Student: The target is a GINS family DNA replication protein from a viral metagenome: MPEPSKLDLKNVLREERKEMLSPVEKDFYEKARKHIHELGIELKSTDPGSVKYQIIEDEFNKAKKNYKSILEIRMTKINYEASVRKSLKQPDGPEPENMTPEERDLYTGLYDLMGNFRNKRLDLSVQAKVCDTAPAAGHAPEPVTKPGSMTNIKDYIMVRVLRDIPAFAGMDGRSYTLAKEDVATVPIVNGNALVLRGAAVKINAGKTQ

The starting minibinder is: GGFSEELFKQYLEAQGEFFQQFLQIFLNFLQEMGFPFDEEMQEFFFEFYLQYSEEFNEAFLEKLEEAEEENS

A model of the two together, with the target as the first chain:
């Protein structure tokens, strides 16, 4: 009776490494989470000293790893499709194929967000040309909000930059342009990513010691 | 320069709003997938977000070049 392991996360991951979104069932994510949950329950009810435990533990860890990889790869593809200029230049074109309902919500949210940003940018440009005098207000950008599940994204670290980094917007909403050998203070999330990519090294400044 | 300080400030404010909305969309999706926003996913989010930050920076540089060209 054991449910055949019809959910083959390894095969799904292999197909997903191709450029386009691969076909998956609309309830793929729900089934994958259920499968991983069931493995977890089975693991807890199995004698830790047994060979069976080792087999189930291996399956459980592999399923979690494959699920995460599939999720990350598909999110990257969806983000690319929502942000690609040709998608924005063809607003009446078809949505990407093979999205689950959850993924379509993600895509639509990102697509609308980018469209709104570009429309707002155009409006600002037109307003600036019509109104050439504006009071000089404060110049610093406002800090981003702190969601309850977020770590301290306003916390900063100091890094030494190892190569020229293209301009980017930090998690604090500020623009950063970093050149090779710069010492810069950037938000922790941004700095950690630069360090992980080998683009910078962390400096323990010690806060004015 | 010939570019407007007010336009620049408005652009930076819009960029911050974009980040907040982007993060909320990402967090909502992770919740639907039953996946935690742990340290590894935070690093993935940053790389995910950087794709949009390049577009932001290109749009900003385009406006700056337009302002400088008008004053040249």
């Amino acid at each position: 009776m054991p449910e055949p392991s019809k959910l083959d996360l390894k095969n799904v991951l292999r197909e997903e490494r191709k450029e386009m979104l691969s076909p998956v069932e609309k309830d793929f994510y729900e089934k994958a989470r259920k499968h991983i949950h069931e493995l977890g329950i089975e693991l807890k009810s199995t004698d830790p000293g047994s060979v069976k435990y080792q087999i189930i533990e291996d399956e459980f860890n592999k399923a979690k790893k494959n699920y995460k990889s599939i999720l990350e790869i598909r999110m990257t593809k969806i983000n690319y499709e929502a942000s690609v200029r040709k998608s924005l230049k063809q607003p009446d074109g078809p949505e990407p194929e093979n999205m689950t309902p959850e993924e379509r919500d993600l895509y639509t949210g990102l697509y609308d967000l980018m469209g709104n940003f570009r429309n707002k940018r155009l409006d600002l440009s037109v307003q600036a040309k019509v109104c050439d005098t504006a009071p000089a207000a404060g110049h610093a950008p406002e800090p981003v909000t702190k969601p309850g599940s977020m770590t301290n994204i306003k916390d900063y670290i100091m890094v030494r930059v190892l190569r020229d980094i293209p301009a980017f917007a930090g998690m604090d909403g500020r623009s950063y342009t970093l050149a090779k050998e710069d010492v810069a203070t950037v938000p922790i999330v941004n700095g950690n990513a630069l360090v992980l990519r080998g683009a910078a090294v962390k400096i323990n400044a010690g806060k004015t010691q | 320069g010939g570019f407007s300080e007010e336009l620049f400030k408005q652009y930076l404010e819009a960029q911050g709003e974009f980040f907040q909305q982007f993060l909320q969309i990402f967090l909502n999706f992770l919740q639907e997938m039953g996946f935690p926003f742990d340290e590894e996913m935070q690093e993935f989010f940053f790389e995910f977000y950087l794709q949009y930050s390049e577009e932001f920076n290109e749009a900003f540089l385009e406006k700056l070049e337009e302002a400088e060209e008008e004053n040249s």

Where do they meet?

Tutor: All structures and binding effects here are predicted by computation, not measured. The binder's two helices cover a largely helical site. Binder Phe18, Phe22, Ile25 and Phe29 meet a hydrophobic stretch including target Leu71, Met75, Leu106, Leu110, Leu113, Met114 and Phe117. Charged target residues border it, including Lys68, Glu72, Arg118 and Arg121.

Student: What does the first round, Gln20Glu in the binder, do?

Tutor: Predicted affinity is essentially unchanged. Neither side chain makes a lasting contact from this spot in the first helix, so the added charge apparently has no partner. The starting design remains the running best.

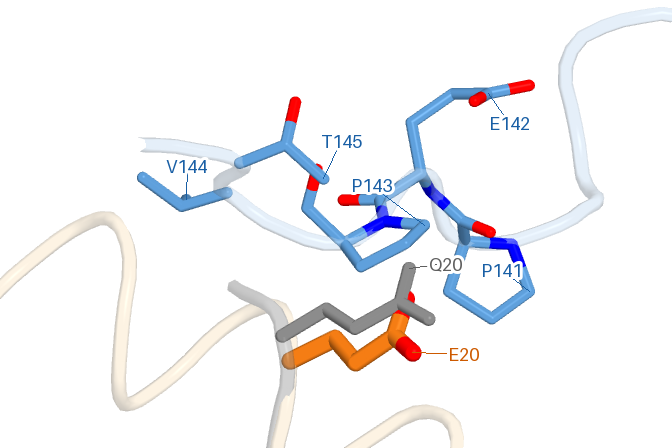
Gln20Glu near target Pro141 to Thr145, with the old side chain gray, the new one orange and target residues blue. Only one of the repeated predictions is pictured each time, with dashes for its possible hydrogen bonds; only those that persist from model to model count as bonds in the text.

Student: And Lys63Phe, in the second helix?

Tutor: It is predicted to be harmless but no help, and is not kept. The lysine rests against target Arg121, while the phenylalanine finds no stable partner. That contact seems dispensable.

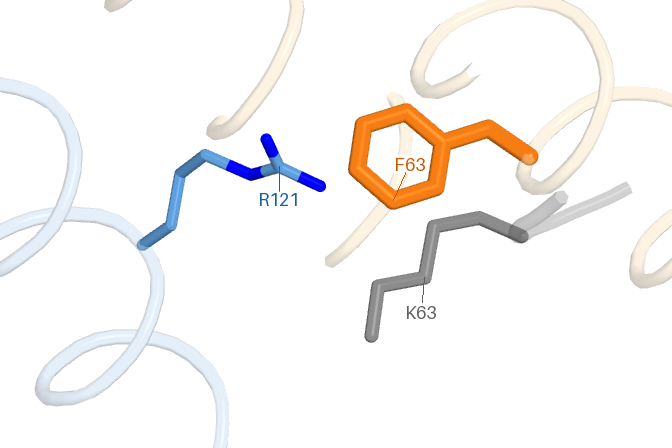
Lys63Phe beside target Arg121, with the old binder overlaid on the new pose.

Student: What about Lys9Arg/Phe18Gly/Glu43Gln/Phe56Asn?

Tutor: The modelled interaction gets weaker, so the set is dropped. Binder Phe18 covers target Leu113, Met114 and Phe117, whereas glycine only grazes Leu113. Binder Asn56 still reaches target Phe117, and positions 9 and 43 stay uninvolved. Lost hydrophobic burial and glycine's poor helix propensity are plausible causes, though no replacement is isolated.

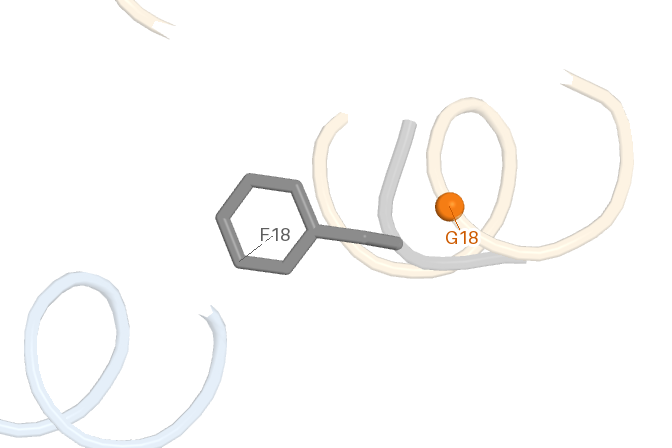
Phe18Gly, with the old binder overlaid and no target residue close enough to draw.

Student: How does Met41Gln/Glu55Gln/Ala59Glu/Leu61Met fare?

Tutor: It is expected to enhance affinity and becomes the running best. Binder Gln41 hydrogen-bonds to target Glu72, which methionine only brushed. Binder Gln55 gives up the salt bridge to target Arg118, but binder Glu59 pairs with Arg118 and Arg121, where alanine merely touched Arg121. Position 61 remains out of contact. Better polar pairing may explain the gain, but this round cannot apportion credit.

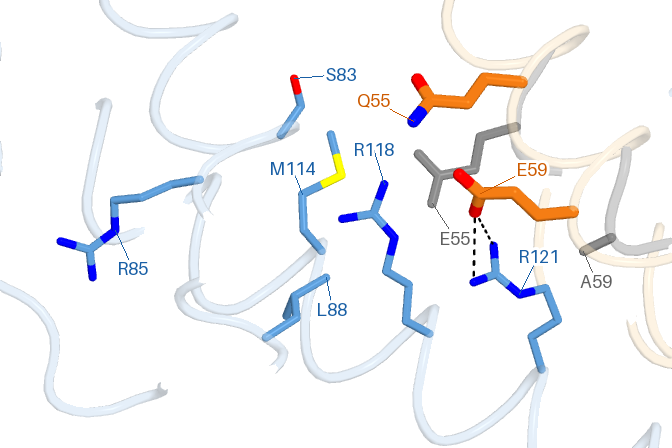
Glu55Gln and Ala59Glu near target Met114, Arg118 and Arg121.

Student: What happens with Phe3Tyr/Ala14Gly/Leu23Glu/Phe60Asn?

Tutor: The modelled interface deteriorates, and these are discarded. Binder positions 3, 14, 23 and 60 lose their packing against target Asp132, Phe117/Lys120, Ile153 and Arg121, respectively. Binder Glu59 also loses its bridge to target Arg121. Smaller or more polar side chains probably cover the surface less well.

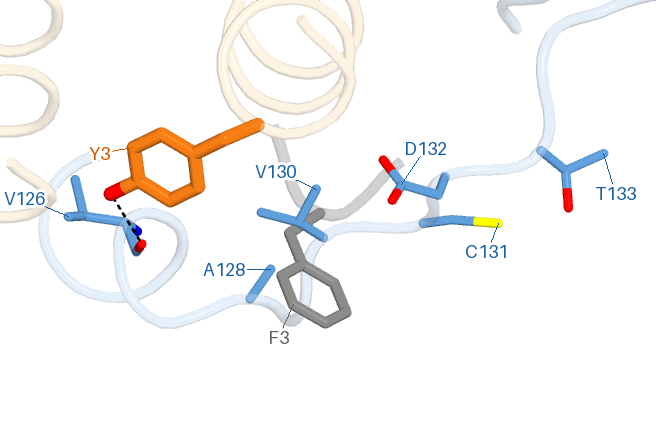
Phe3Tyr near target Ala128 and Asp132.

Student: And Phe35Leu, in the binder's loop?

Tutor: The modelled interaction is about as strong, so the running best stands. Leucine nestles against target Tyr67, Lys68 and Leu71 just as phenylalanine does, suggesting this patch needs no aromatic ring.

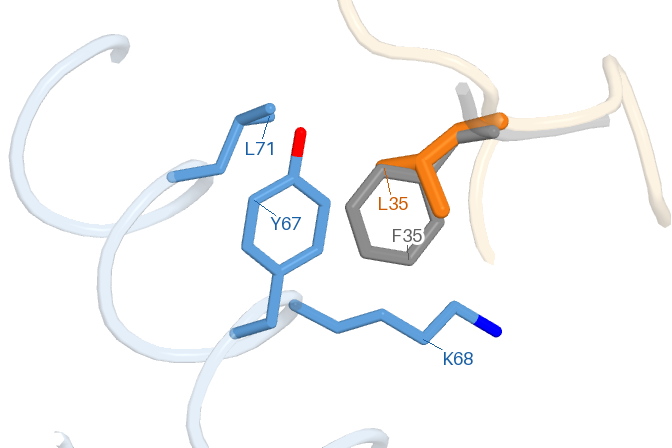
Phe35Leu against target Tyr67, Lys68 and Leu71.

Student: What comes of Glu32Phe/Gln42Asn/Phe44Leu/Glu70Arg?

Tutor: The combination is predicted to weaken binding and is set aside. Binder Phe44 lies against target Glu72 and Met75, but leucine hardly reaches Met75. Binder position 32 loses a backbone hydrogen bond to target Arg33, and position 70 its salt bridge to target Lys129. Binder Asn42 only skims target Asn152. Any of these losses could contribute.

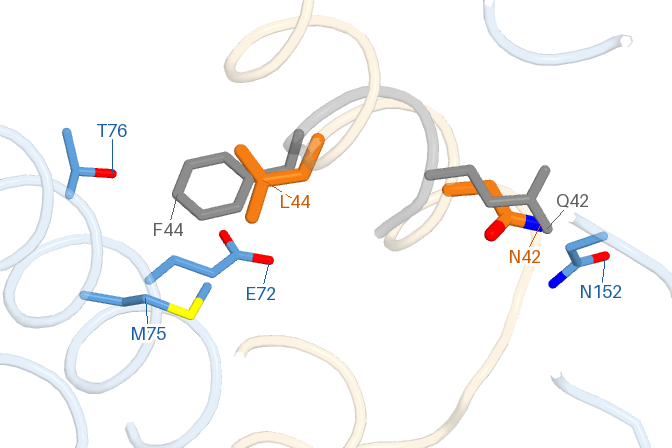
Phe44Leu and Gln42Asn near target Glu72, Met75, Thr76 and Asn152.

Student: What does Glu59Ala do?

Tutor: This reversal is expected to reduce affinity, so glutamate stays. Alanine cannot form the salt bridges to target Arg118 and Arg121 and makes no lasting contact. As a lone replacement, it supports a role for binder Glu59 in the earlier gain.

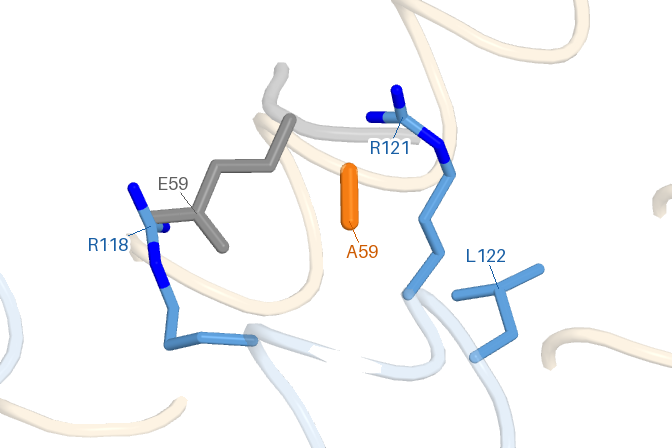
Glu59Ala near target Arg118, Arg121 and Leu122.

Student: How about Phe29Asn/Phe44Ala/Phe45Leu/Phe56His?

Tutor: It is predicted to be very harmful and is rejected. No reliable binding arrangement emerges, so the new contacts are unknown. In the running best, binder Phe29 sits among target Leu71, Met75, Glu102, Glu103 and Leu106. Binder Phe44, Phe45 and Phe56 cover target Met75, Met171 and Met114/Phe117, respectively. Removing so much nonpolar surface together probably undermines the interface or the binder's fold.

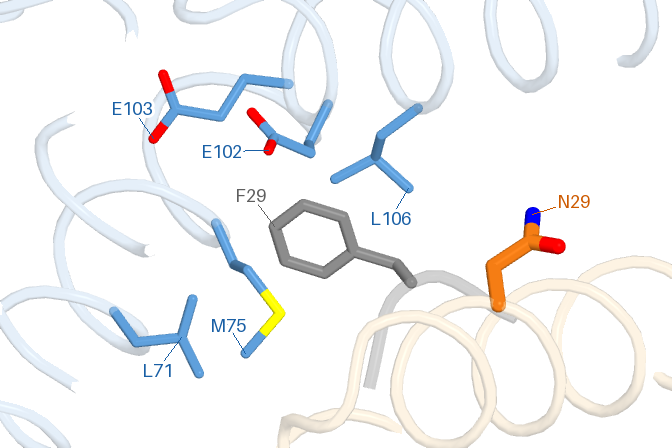
Phe29Asn, overlaid on the earlier design's pose, near target Leu71, Met75 and Leu106.

Student: And Phe8Pro/Gln20Glu/Tyr52Lys/Phe56Met?

Tutor: Predicted binding holds roughly level, and the running best is retained. Binder Lys52 trades tyrosine's hydrogen bond to the backbone of target Asn79 for one to Ser83, still touching Met114 but nearing the like-charged Arg118. Binder Met56 keeps contact with target Phe117. Position 8 has no partner before or after, and position 20 stays marginal. Long side chains may preserve enough packing, or opposing effects may cancel.

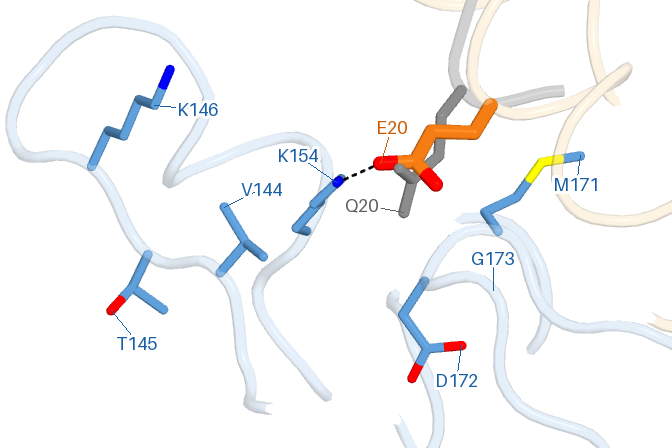
Gln20Glu near target Lys154, Met171, Asp172 and Gly173.

Student: What about Glu32Asp?

Tutor: The modelled interaction gets weaker, so glutamate is kept. Aspartate preserves the backbone hydrogen bond to target Arg33 and even avoids the nearby negative charge of target Asp105, so local contacts do not explain this. The binder does reposition, losing its Glu59 bridge to target Arg121.

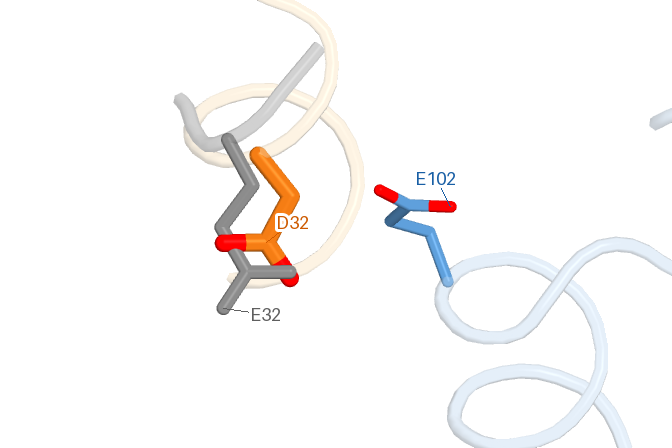
Glu32Asp near target Glu102, with the old binder overlaid.

Student: And Glu5Asp?

Tutor: The modelled interface improves, making this the running best. Glutamate has no stable partner near the start of the first helix, whereas aspartate forms a salt bridge with target Arg163 and touches Pro166. The complex rearranges, bringing binder Phe8 against target Ala193, Leu194 and Arg197. Since the charge is unchanged, the benefit probably lies in geometry and this additional surface.

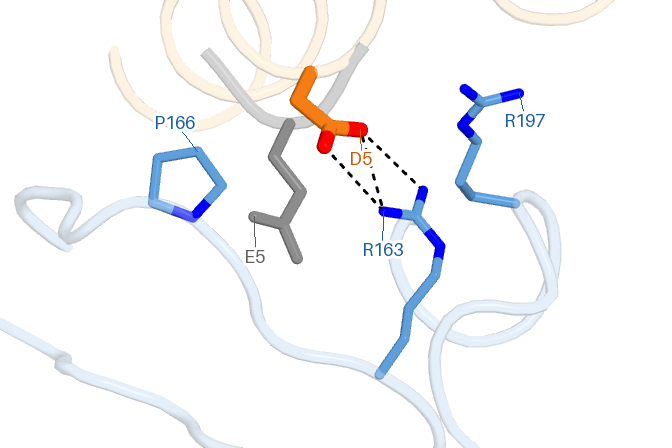
Glu5Asp near target Arg163, Pro166 and Arg197, with the old binder overlaid.

Student: What is the effect of Lys9Ala/Phe19Ile/Phe60Pro/Met61Asp?

Tutor: It is expected to reduce affinity sharply and is not adopted. Every replaced position disengages: binder 9 from target Pro166 and Ala167, 19 from Ile153 and Met171, 60 from Leu122, and 61 from Ala193, Leu196 and Arg197. Binder Asp5 loses its salt bridge too. Proline may also distort the second helix, but no single cause can be picked out.

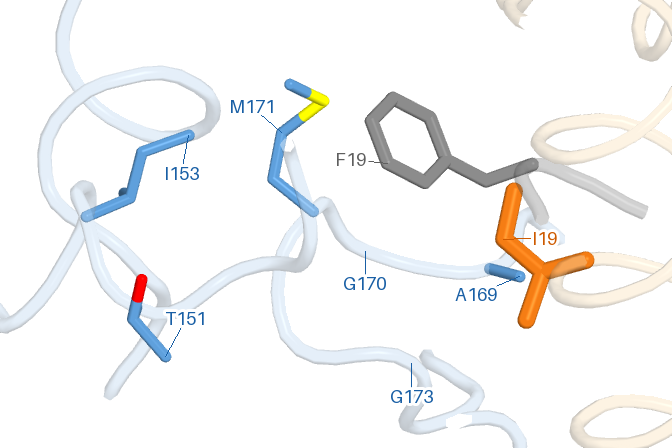
Phe19Ile near target Ile153 and Met171.

Student: How does Glu59Gln do?

Tutor: The modelled interface deteriorates greatly, so it is dropped. In the running best, binder Glu59 bridges to target Arg118 and leans on Leu122. Glutamine, similar in size but neutral, scarcely contacts Arg118, and the distant link from binder Asp5 to target Arg163 disappears. The charge seems to help hold the whole arrangement.

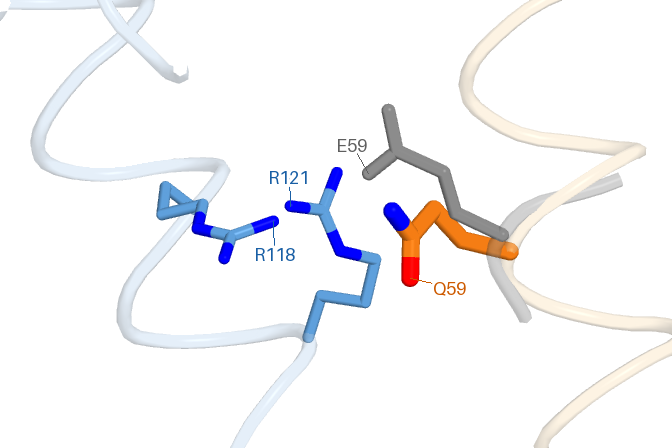
Glu59Gln near target Arg118 and Arg121, with the old binder overlaid.

Student: And Glu59Arg?

Tutor: It is predicted to weaken binding severely, and glutamate remains. The new arginine still touches target Leu122 and hydrogen-bonds to the backbone of Arg118, but puts a positive charge beside that residue's own. Alanine, glutamine and arginine all lack the negative charge, the likeliest shared explanation.

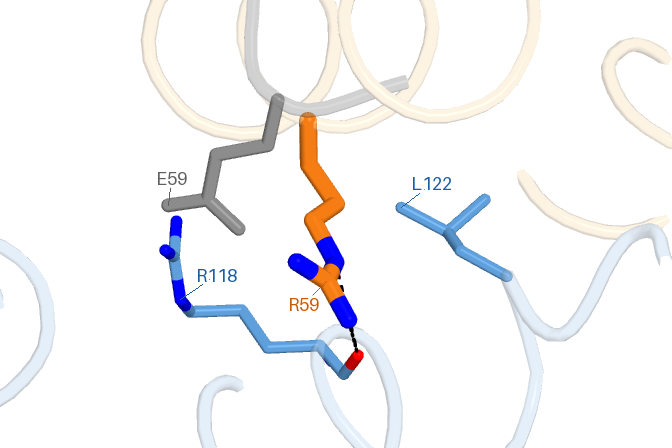
Glu59Arg beside target Arg118 and Leu122, with the old binder overlaid.

Student: What about Gln20Leu?

Tutor: It is predicted to be harmful and is left out. Glutamine only brushes target Ser149, while leucine settles against Val144 and Met171. However, binder Leu12 and Gln15 lose contacts with target Asn190 and Val189, respectively. The new packing may come at their expense, so an added hydrophobic contact need not help.

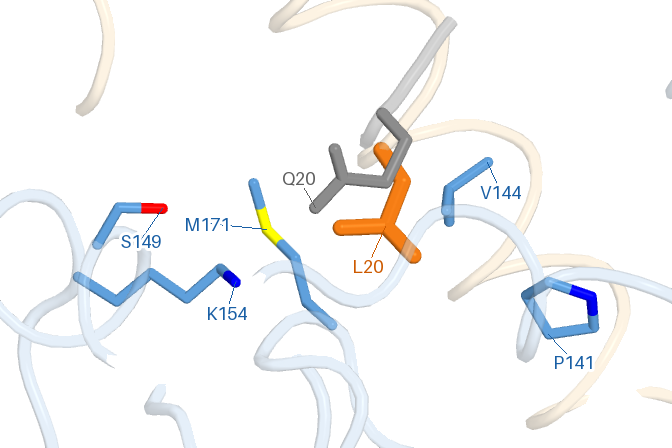
Gln20Leu near target Val144, Ser149 and Met171.

Student: Which design comes out best overall?

Tutor: The one carrying Glu5Asp/Met41Gln/Glu55Gln/Ala59Glu/Leu61Met, with a confidently modelled interface and stronger predicted binding than the start: GGFSDELFKQYLEAQGEFFQQFLQIFLNFLQEMGFPFDEEQQEFFFEFYLQYSEQFNEEFMEKLEEAEEENS

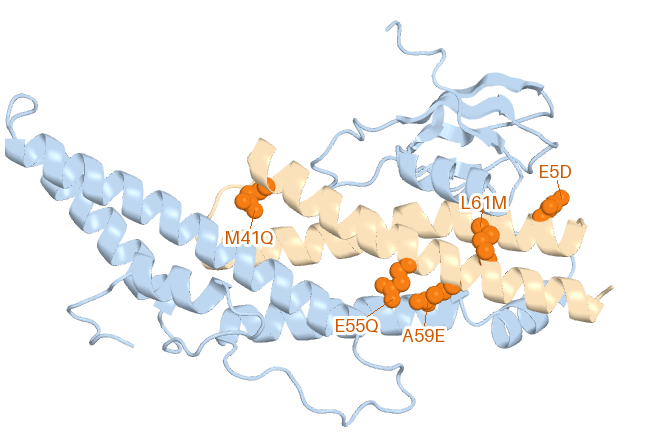
The final complex, with the target pale blue, the binder pale orange and side chains that differ from the start as orange spheres.

Student: So what does this target want from a binder?

Tutor: The predictions favor a broad hydrophobic face with well-placed acids. Binder Phe18, Phe29, Phe44 and Phe56 cover the target's helical surface, including Met75, Leu106, Leu113 and Phe117. Binder Phe19, Phe60 and Met61 extend that face toward target Met171, Leu122 and Leu196. Evidence for these comes from grouped replacements, so their individual importance is uncertain.

The clearest preferences are glutamate at binder 59, facing target Arg118, and aspartate at binder 5, facing target Arg163. Binder Gln41 suits target Glu72, though it is never tested alone. Binder position 35 accepts leucine, 63 accepts phenylalanine, and 20 does best staying polar.

The predictions argue against a neutral or positive residue at binder 59, aspartate at 32, leucine at 20, and swapping several interface hydrophobes at once for small or polar residues.